# Side-chain swaps in a minibinder against a Chitinophaga monooxygenase

The target is an antibiotic biosynthesis monooxygenase from Chitinophaga, possibly one domain of it.

Target sequence: MNVEKFVIAKLYIRPEATTEFRSALDTLAALTRKEPGCIAYTWYPEPGEAGAFTLIEHYRDQAGLKYHFAQPYLVDFVKKMEGWKTKDLKVYFLSASPDALQEDK

Starting binder sequence: SVNIDIDWSNFSDEFIAIIMLLRLKMLVAFKKGPKAAKKGKKKFKKKIKEFEKNGMLDEAKVLKEILKYLRKAKTVKDVEEIFEQALKNT

Backbone model:
């Protein structure tokens, strides 16, 4: 059974670093979208909270998620984040199976 | 040498993903240098305590096994090998 995976990441960036951050995130997103297991990779600035961003990631299965987390370009991005962040990122992992049995309960 | 052998059949995919995230954070910490690596290991131990507090004792045991090797790790390559062995059957 193919269990799809979602990631919600909340990122907190010094306002003066957001131009560099957005550029790096666009590059990361472009690379991630080329991954065979990536269905979608989208980010938004949080309205009304300067320097706060939400990233929503969607992978075909656990193997696709594992592949993404192993990439050197992700390690490089997170290392750059160390210089831009105001606090640690928050990451949430969720499983969904849109093509599997739907539970109405 | 690193000899971590985990039976993943009793663990959620979400826990496995948390280990993937912890690997990423530890690699970044070791790439920054010894002070950051020490902080990274403290944060890893704090995550173990969170699992214990929430009654997730089997998960905490897995993380303790990984931490045993992380305490001896000197290089980024050591960290890569530790997590490669931990995640090999996922």

The structures here are computed, so every effect on binding is a prediction and not a measurement.

Step 1. If Ile16→Ser is made in the binder's first helix, binding is predicted to improve. Isoleucine only grazes the target's Gln62, whereas serine hydrogen-bonds to it. A small hydroxyl probably suits this polar neighbor better than a hydrocarbon does, even though binder Glu14 loses its bond to the backbone of target Ser95. This variant becomes the parent sequence.

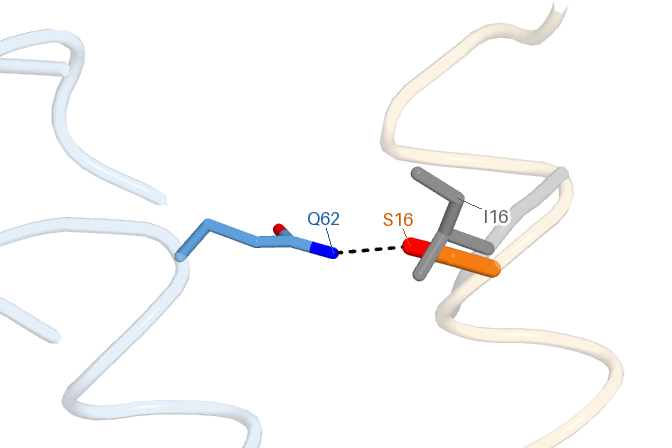
Ile16→Ser beside target Gln62, with the old side chain in gray, the new one in orange and target residues in blue. Throughout, dashed lines are the polar contacts of just the one model drawn; only those that persist from model to model count as bonds in the text.

Step 2. For Arg23→Val, also in the first helix, the predicted binding outlook is strongly negative. Arginine donates a hydrogen bond to the backbone of target Phe69, while the valine variant cannot be placed reliably on the target. Valine has neither the reach nor a side-chain donor, which may explain the loss. The parent sequence stands.

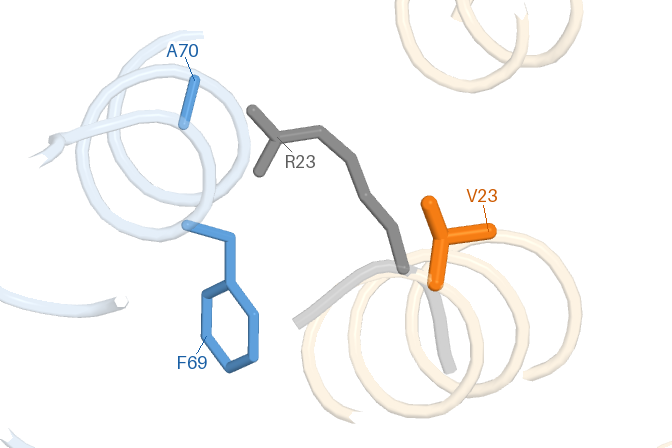
Arg23→Val with target Phe69 and Ala70.

Step 3. The Ala17→Trp variant gives a large predicted loss of affinity and is dropped. This first-helix alanine rests against target Phe93. Tryptophan also reaches target Lys5 and Leu65 and hydrogen-bonds to Gln62, but binder Asp13 loses its close fit against Lys5 and Gln62 and its backbone bond to the latter. The big ring seems to win contacts by displacing a neighbor.

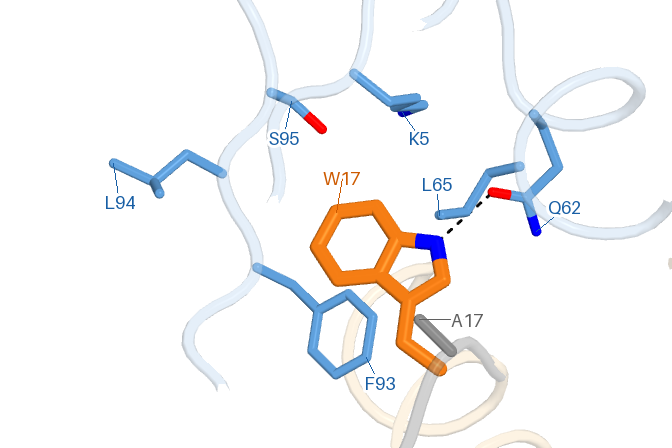
Ala17→Trp with target Lys5, Gln62, Leu65, Phe93, Leu94 and Ser95.

Step 4. With Leu27→Ile in the first helix, the binder is expected to bind about equally well. Both isomers merely brush target Val75, so their shape probably matters little here. Binder Glu14 regains its bond to the target's Ser95 backbone without evident benefit, and the parent sequence keeps leucine.

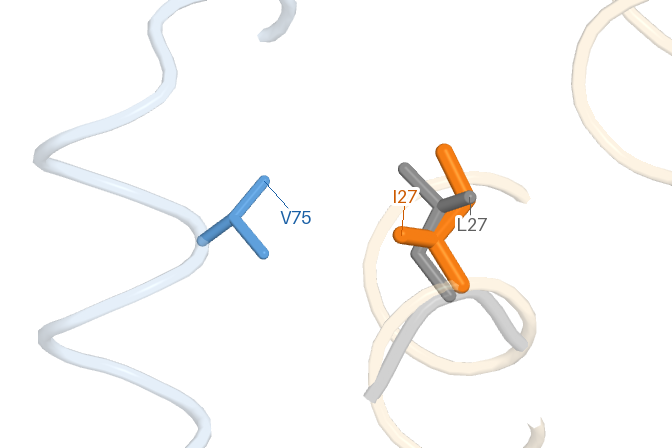
Leu27→Ile beside target Val75.

Step 5. The computed outlook for Leu21→Ile is strongly negative, and leucine stays. From the first helix, leucine nestles among the target's hydrophobic Phe69, Val91 and Phe93. Isoleucine keeps both aromatic partners but trades Val91 for target Asp104. Branching next to the backbone may fit this patch less well, even at identical size.

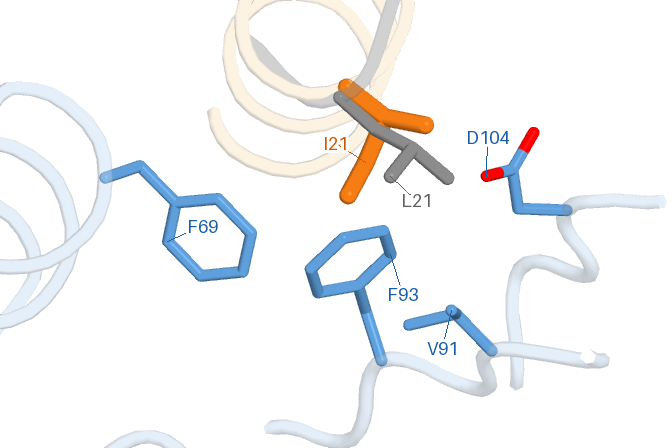
Leu21→Ile with target Phe69, Val91, Phe93 and Asp104.

Step 6. Glu14→Tyr + Leu21→Phe, both in the first helix, brings a large predicted drop in affinity and is discarded. Tyrosine still lies against target Phe93 but lacks glutamate's hydrogen bond to Ser95. Phenylalanine keeps leucine's partners and adds target Leu89. The missing bond or the extra bulk could be responsible, since the swaps arrive together.

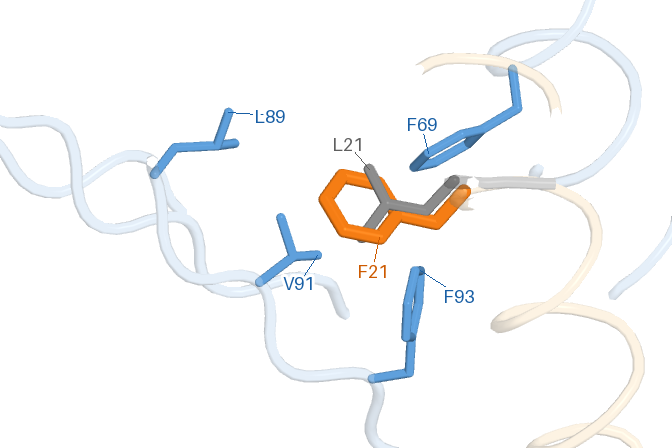
Leu21→Phe with target Phe69, Leu89, Val91 and Phe93.

Step 7. If Asp13→His is made in the first helix, binding is predicted to be far worse. Aspartate forms a salt bridge with target Lys5 and sits against Gln62, bonding to it through the binder's backbone. The histidine variant has no dependable bound arrangement, plausibly because the negative charge that pairs with Lys5 is gone. Aspartate is retained.

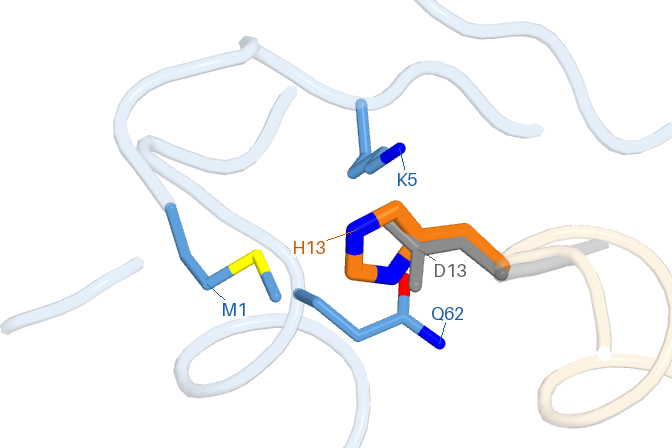
Asp13→His, laid onto the earlier design's pose, with target Met1, Lys5 and Gln62.

Step 8. Glu14→Trp has a strongly negative predicted outlook and is set aside. In the parent sequence, this first-helix glutamate leans on target Phe93 and hydrogen-bonds to Ser95. With tryptophan, the modeled complex is too uncertain to read. Together with the tyrosine in step 6, this suggests that a ring poorly replaces the carboxylate.

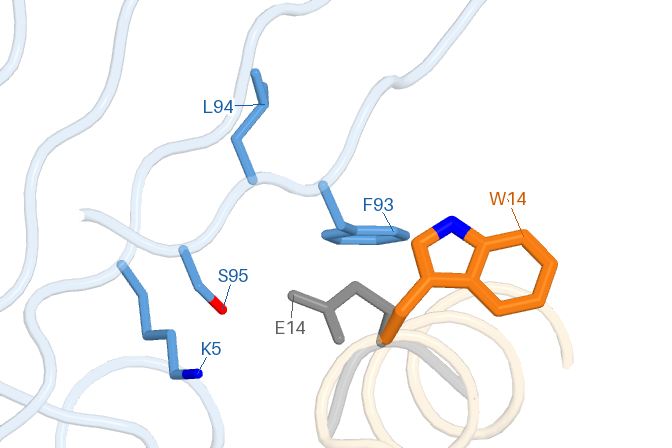
Glu14→Trp, laid onto the earlier design's pose, with target Lys5, Phe93, Leu94 and Ser95.

Step 9. The Lys32→Tyr + Thr90→Ile variant shows a large computed loss of affinity and is not kept. Lys32, in the first helix, makes a salt bridge with target Glu82, and Thr90, at the binder's tail, hydrogen-bonds to target Lys66. The swaps remove a charge and a hydroxyl, but without a trustworthy placement of the variant, neither can be singled out.

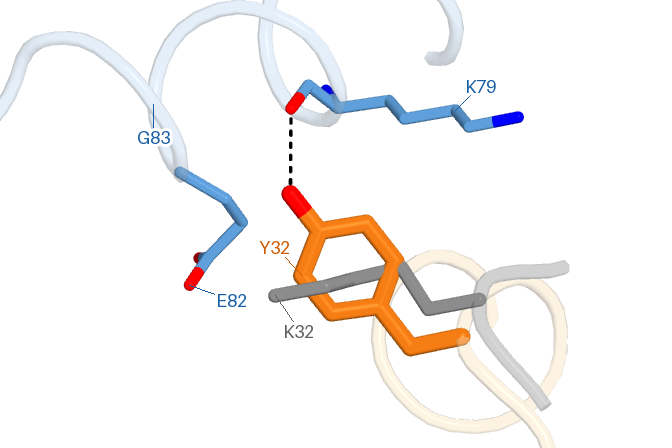
Lys32→Tyr with target Lys79, Glu82 and Gly83.

Step 10. If Ile18→Phe + Arg23→Trp is made in the first helix, binding is expected to be far worse. Isoleucine contacts target Phe93 and arginine bonds to the backbone of target Phe69, but the double variant finds no convincing position. Losing arginine may be enough, as in step 2, so phenylalanine's own effect is unknown. The parent sequence is unchanged.

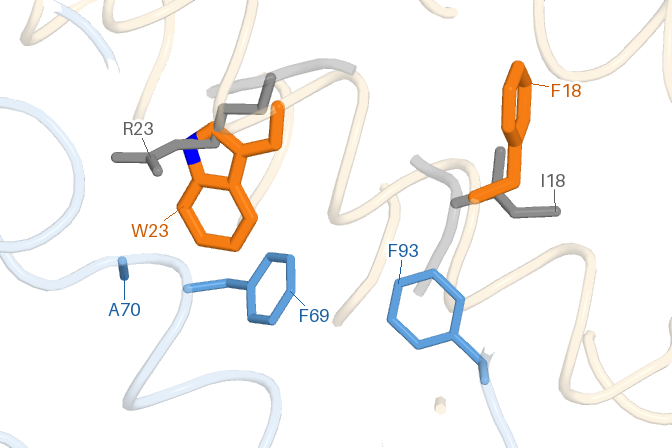
Ile18→Phe + Arg23→Trp with target Phe69, Ala70 and Phe93.

Step 11. For Lys31→His + Lys88→Arg, the predicted outlook is roughly neutral, and neither swap is carried forward. First-helix position 31 shifts its contact from target Val75 to Lys79, while loop position 88 has no lasting target contact with either side chain. Binder Val28 picks up target Glu82, and Glu14 again bonds to the Ser95 backbone, apparently to little effect.

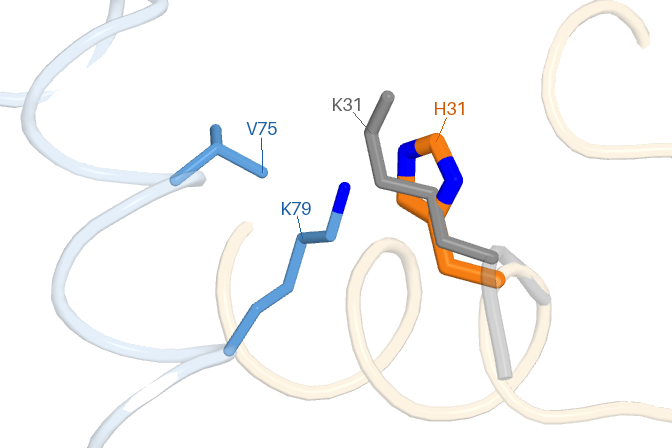
Lys31→His with target Val75 and Lys79.

Step 12. Leu27→Lys + Leu87→Ala yields a large predicted fall in affinity and is dropped. Leu27, in the first helix, skims target Val75, and Leu87, in the fourth, bonds through its backbone to target Lys66. No reliable complex emerges for the variant. A charge beside Val75 may be unwelcome, or alanine may support the binder's fold less well, but the pair cannot distinguish these.

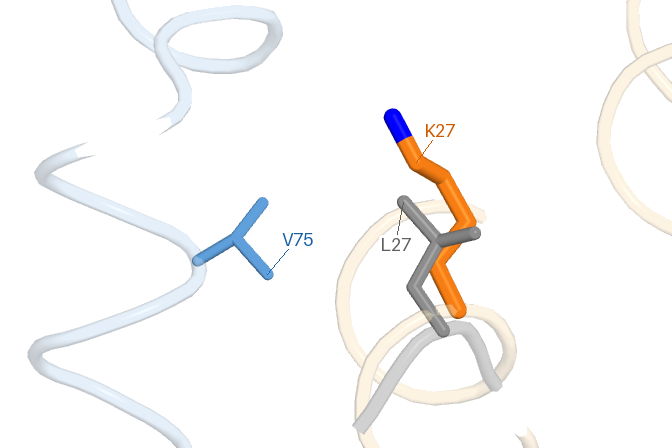
Leu27→Lys beside target Val75.

Step 13. With Ala17→Val in the first helix, the binder is predicted to bind worse, so alanine stays. Valine keeps target Phe93 and adds Leu65. However, binder Ile18 loses Phe93, and second-helix Lys43 loses its salt bridge to target Asp88. As with tryptophan, added hydrophobic bulk here appears to unsettle other contacts.

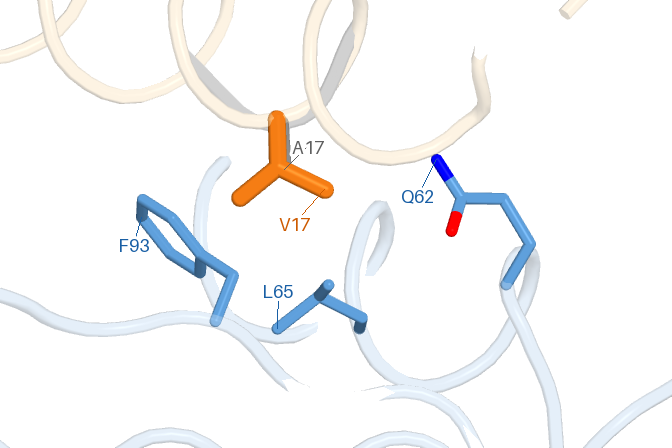
Ala17→Val with target Gln62, Leu65 and Phe93.

Step 14. The computed outlook for Ile18→Arg + Lys32→Leu, both in the first helix, is positive. Arginine preserves the contact with target Phe93 and adds a hydrogen bond to the backbone of Val91. Leucine gives up the salt bridge with target Glu82 but lies against both Glu82 and Lys79, whose carbon stems can accommodate a hydrophobic neighbor. Either swap could supply the gain, and both enter the parent sequence.

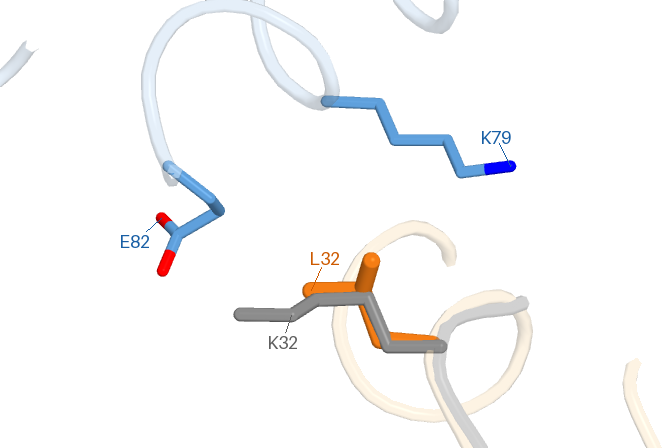
Lys32→Leu with target Lys79 and Glu82.

Step 15. The Leu87→Gln variant suffers a large predicted loss of affinity and is discarded. This fourth-helix leucine bonds to target Lys66 through its backbone, which glutamine could also do, yet the variant's position on the target is unresolved. The contacts do not explain this. Since the alanine variant in step 12 also fares badly, leucine may help hold the binder in shape.

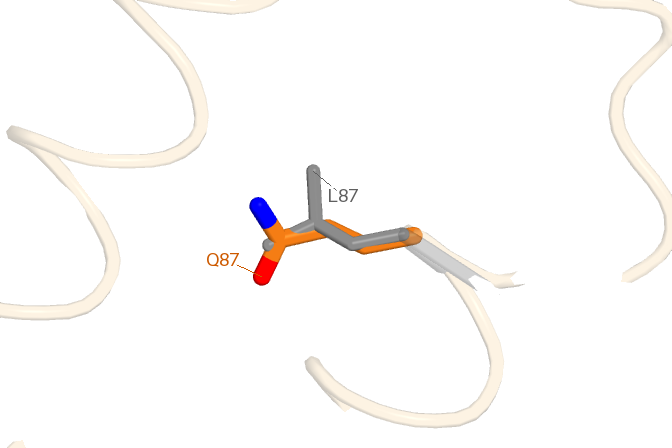
Leu87→Gln, laid onto the earlier design's pose, with no target residue near enough to draw.

Step 16. If Leu21→Val is made in the first helix, binding is expected to weaken. The shorter side chain keeps target Phe69 and Phe93 but misses Val91, and binder Leu24 loses target Val78. New contacts from binder Leu27 to target Val75 and from binder Lys31 to target Lys79 evidently do not compensate. Leucine again seems the better fit and remains.

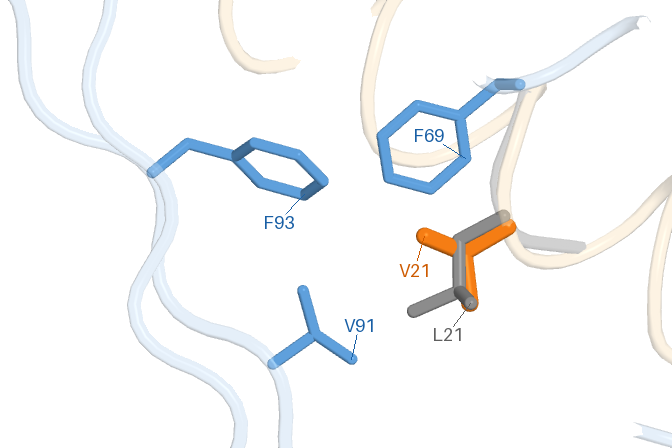
Leu21→Val with target Phe69, Val91 and Phe93.

Step 17. Lys31→Glu has a positive predicted outlook and joins the parent sequence. The first-helix lysine rests on target Val75, whereas glutamate forms a salt bridge with target Lys79. Histidine also reaches Lys79 in step 11, in a pair with no net gain, so the opposite charge is probably what helps.

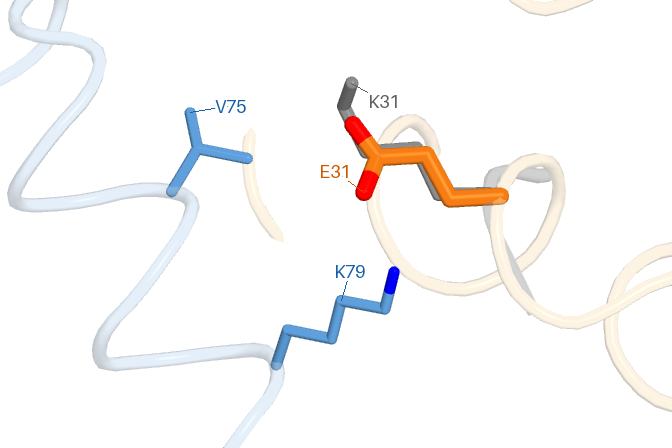
Lys31→Glu with target Val75 and Lys79.

Step 18. Leu21→Ile + Arg23→Lys, both in the first helix, gives a predicted loss of affinity and is not adopted. This time isoleucine keeps target Phe69, Val91 and Phe93, but lysine only grazes Ala70 and lacks arginine's bond to the Phe69 backbone. Binder Glu14 also loses its bond to the target's Ser95 backbone, and binder Lys43 its bridge to target Asp88. Either swap may contribute, and the contacts do not show why the loss is milder than with isoleucine alone in step 5.

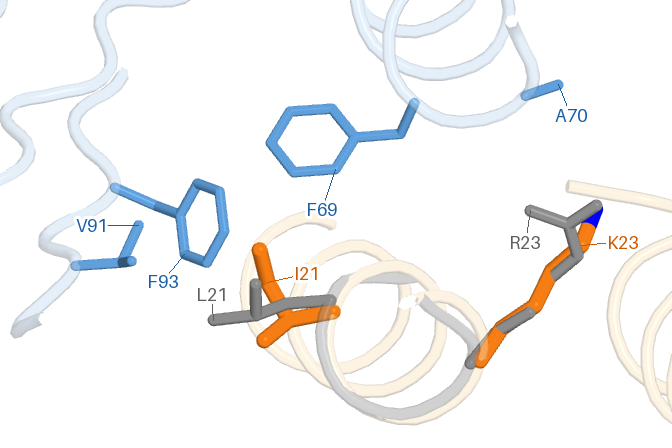
Leu21→Ile + Arg23→Lys with target Phe69, Ala70, Val91 and Phe93.

Step 19. With Ala17→Asn in the first helix, the binder is predicted to bind about equally well, and the parent sequence keeps alanine. Asparagine retains target Phe93, adds Leu65 and hydrogen-bonds to Gln62, while binder Asp13 loses its backbone bond to that same glutamine. One bond seems to replace the other, so a modest polar side chain is tolerated without gain.

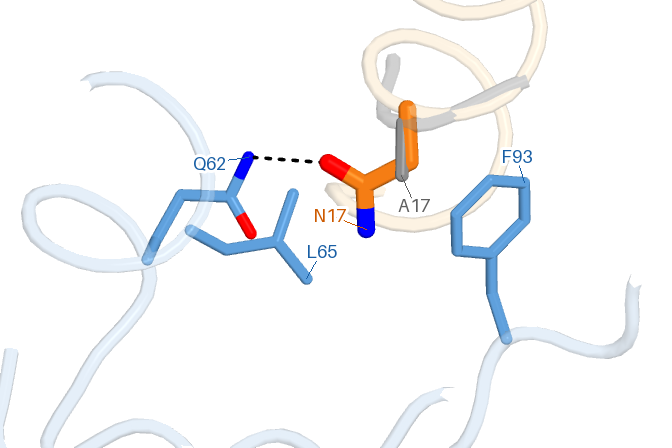
Ala17→Asn with target Gln62, Leu65 and Phe93.

The best design is the one from step 17, carrying Ile16→Ser + Ile18→Arg + Lys31→Glu + Lys32→Leu. It is predicted to bind far better than the starting binder, and its interface is modeled with confidence.

Final binder sequence: SVNIDIDWSNFSDEFSARIMLLRLKMLVAFELGPKAAKKGKKKFKKKIKEFEKNGMLDEAKVLKEILKYLRKAKTVKDVEEIFEQALKNT

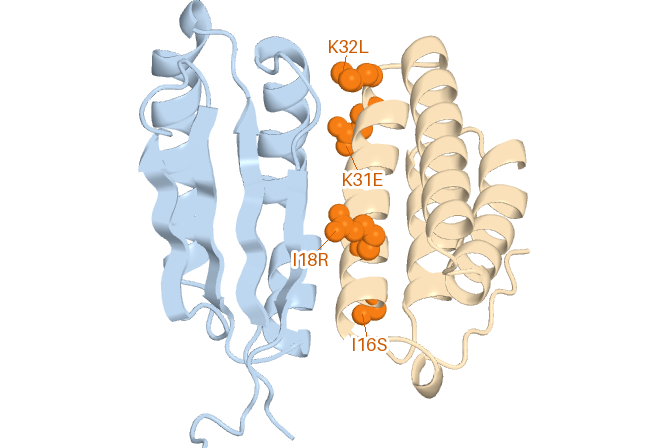
The whole final complex, with the target in pale blue, the binder in pale orange and the side chains that differ from the start as orange spheres.

Against this target, the predictions favor a binder helix with a hydrophobic middle and well-matched polar groups around it. Leucine is preferred at binder position 21, against target Phe69, Val91 and Phe93. Binder Met20, Leu24 and Val28 extend that surface across target Phe69, Leu74, Val75 and Val78, though no step varies them. Position 17 does best with alanine or asparagine, and position 27 accepts leucine or isoleucine.

Among the binder's polar positions, the predictions favor aspartate at 13 for target Lys5, glutamate at 14 for Ser95, serine at 16 for Gln62, arginine at 23 for the Phe69 backbone and glutamate at 31 for Lys79. Arg18, bonding to the target's Val91 backbone, and Leu32, against its Lys79 and Glu82, are supported only as a pair. Beyond the first helix, the best design keeps Lys43 opposite target Asp88, and Leu87 and Thr90 bonded to target Lys66.

The predictions argue against aromatic rings at binder positions 13 and 14, hydrophobic bulk at 17, isoleucine or valine at 21, and replacing Arg23 or Leu87. They also give no reason to prize a new contact that costs a neighbor its own.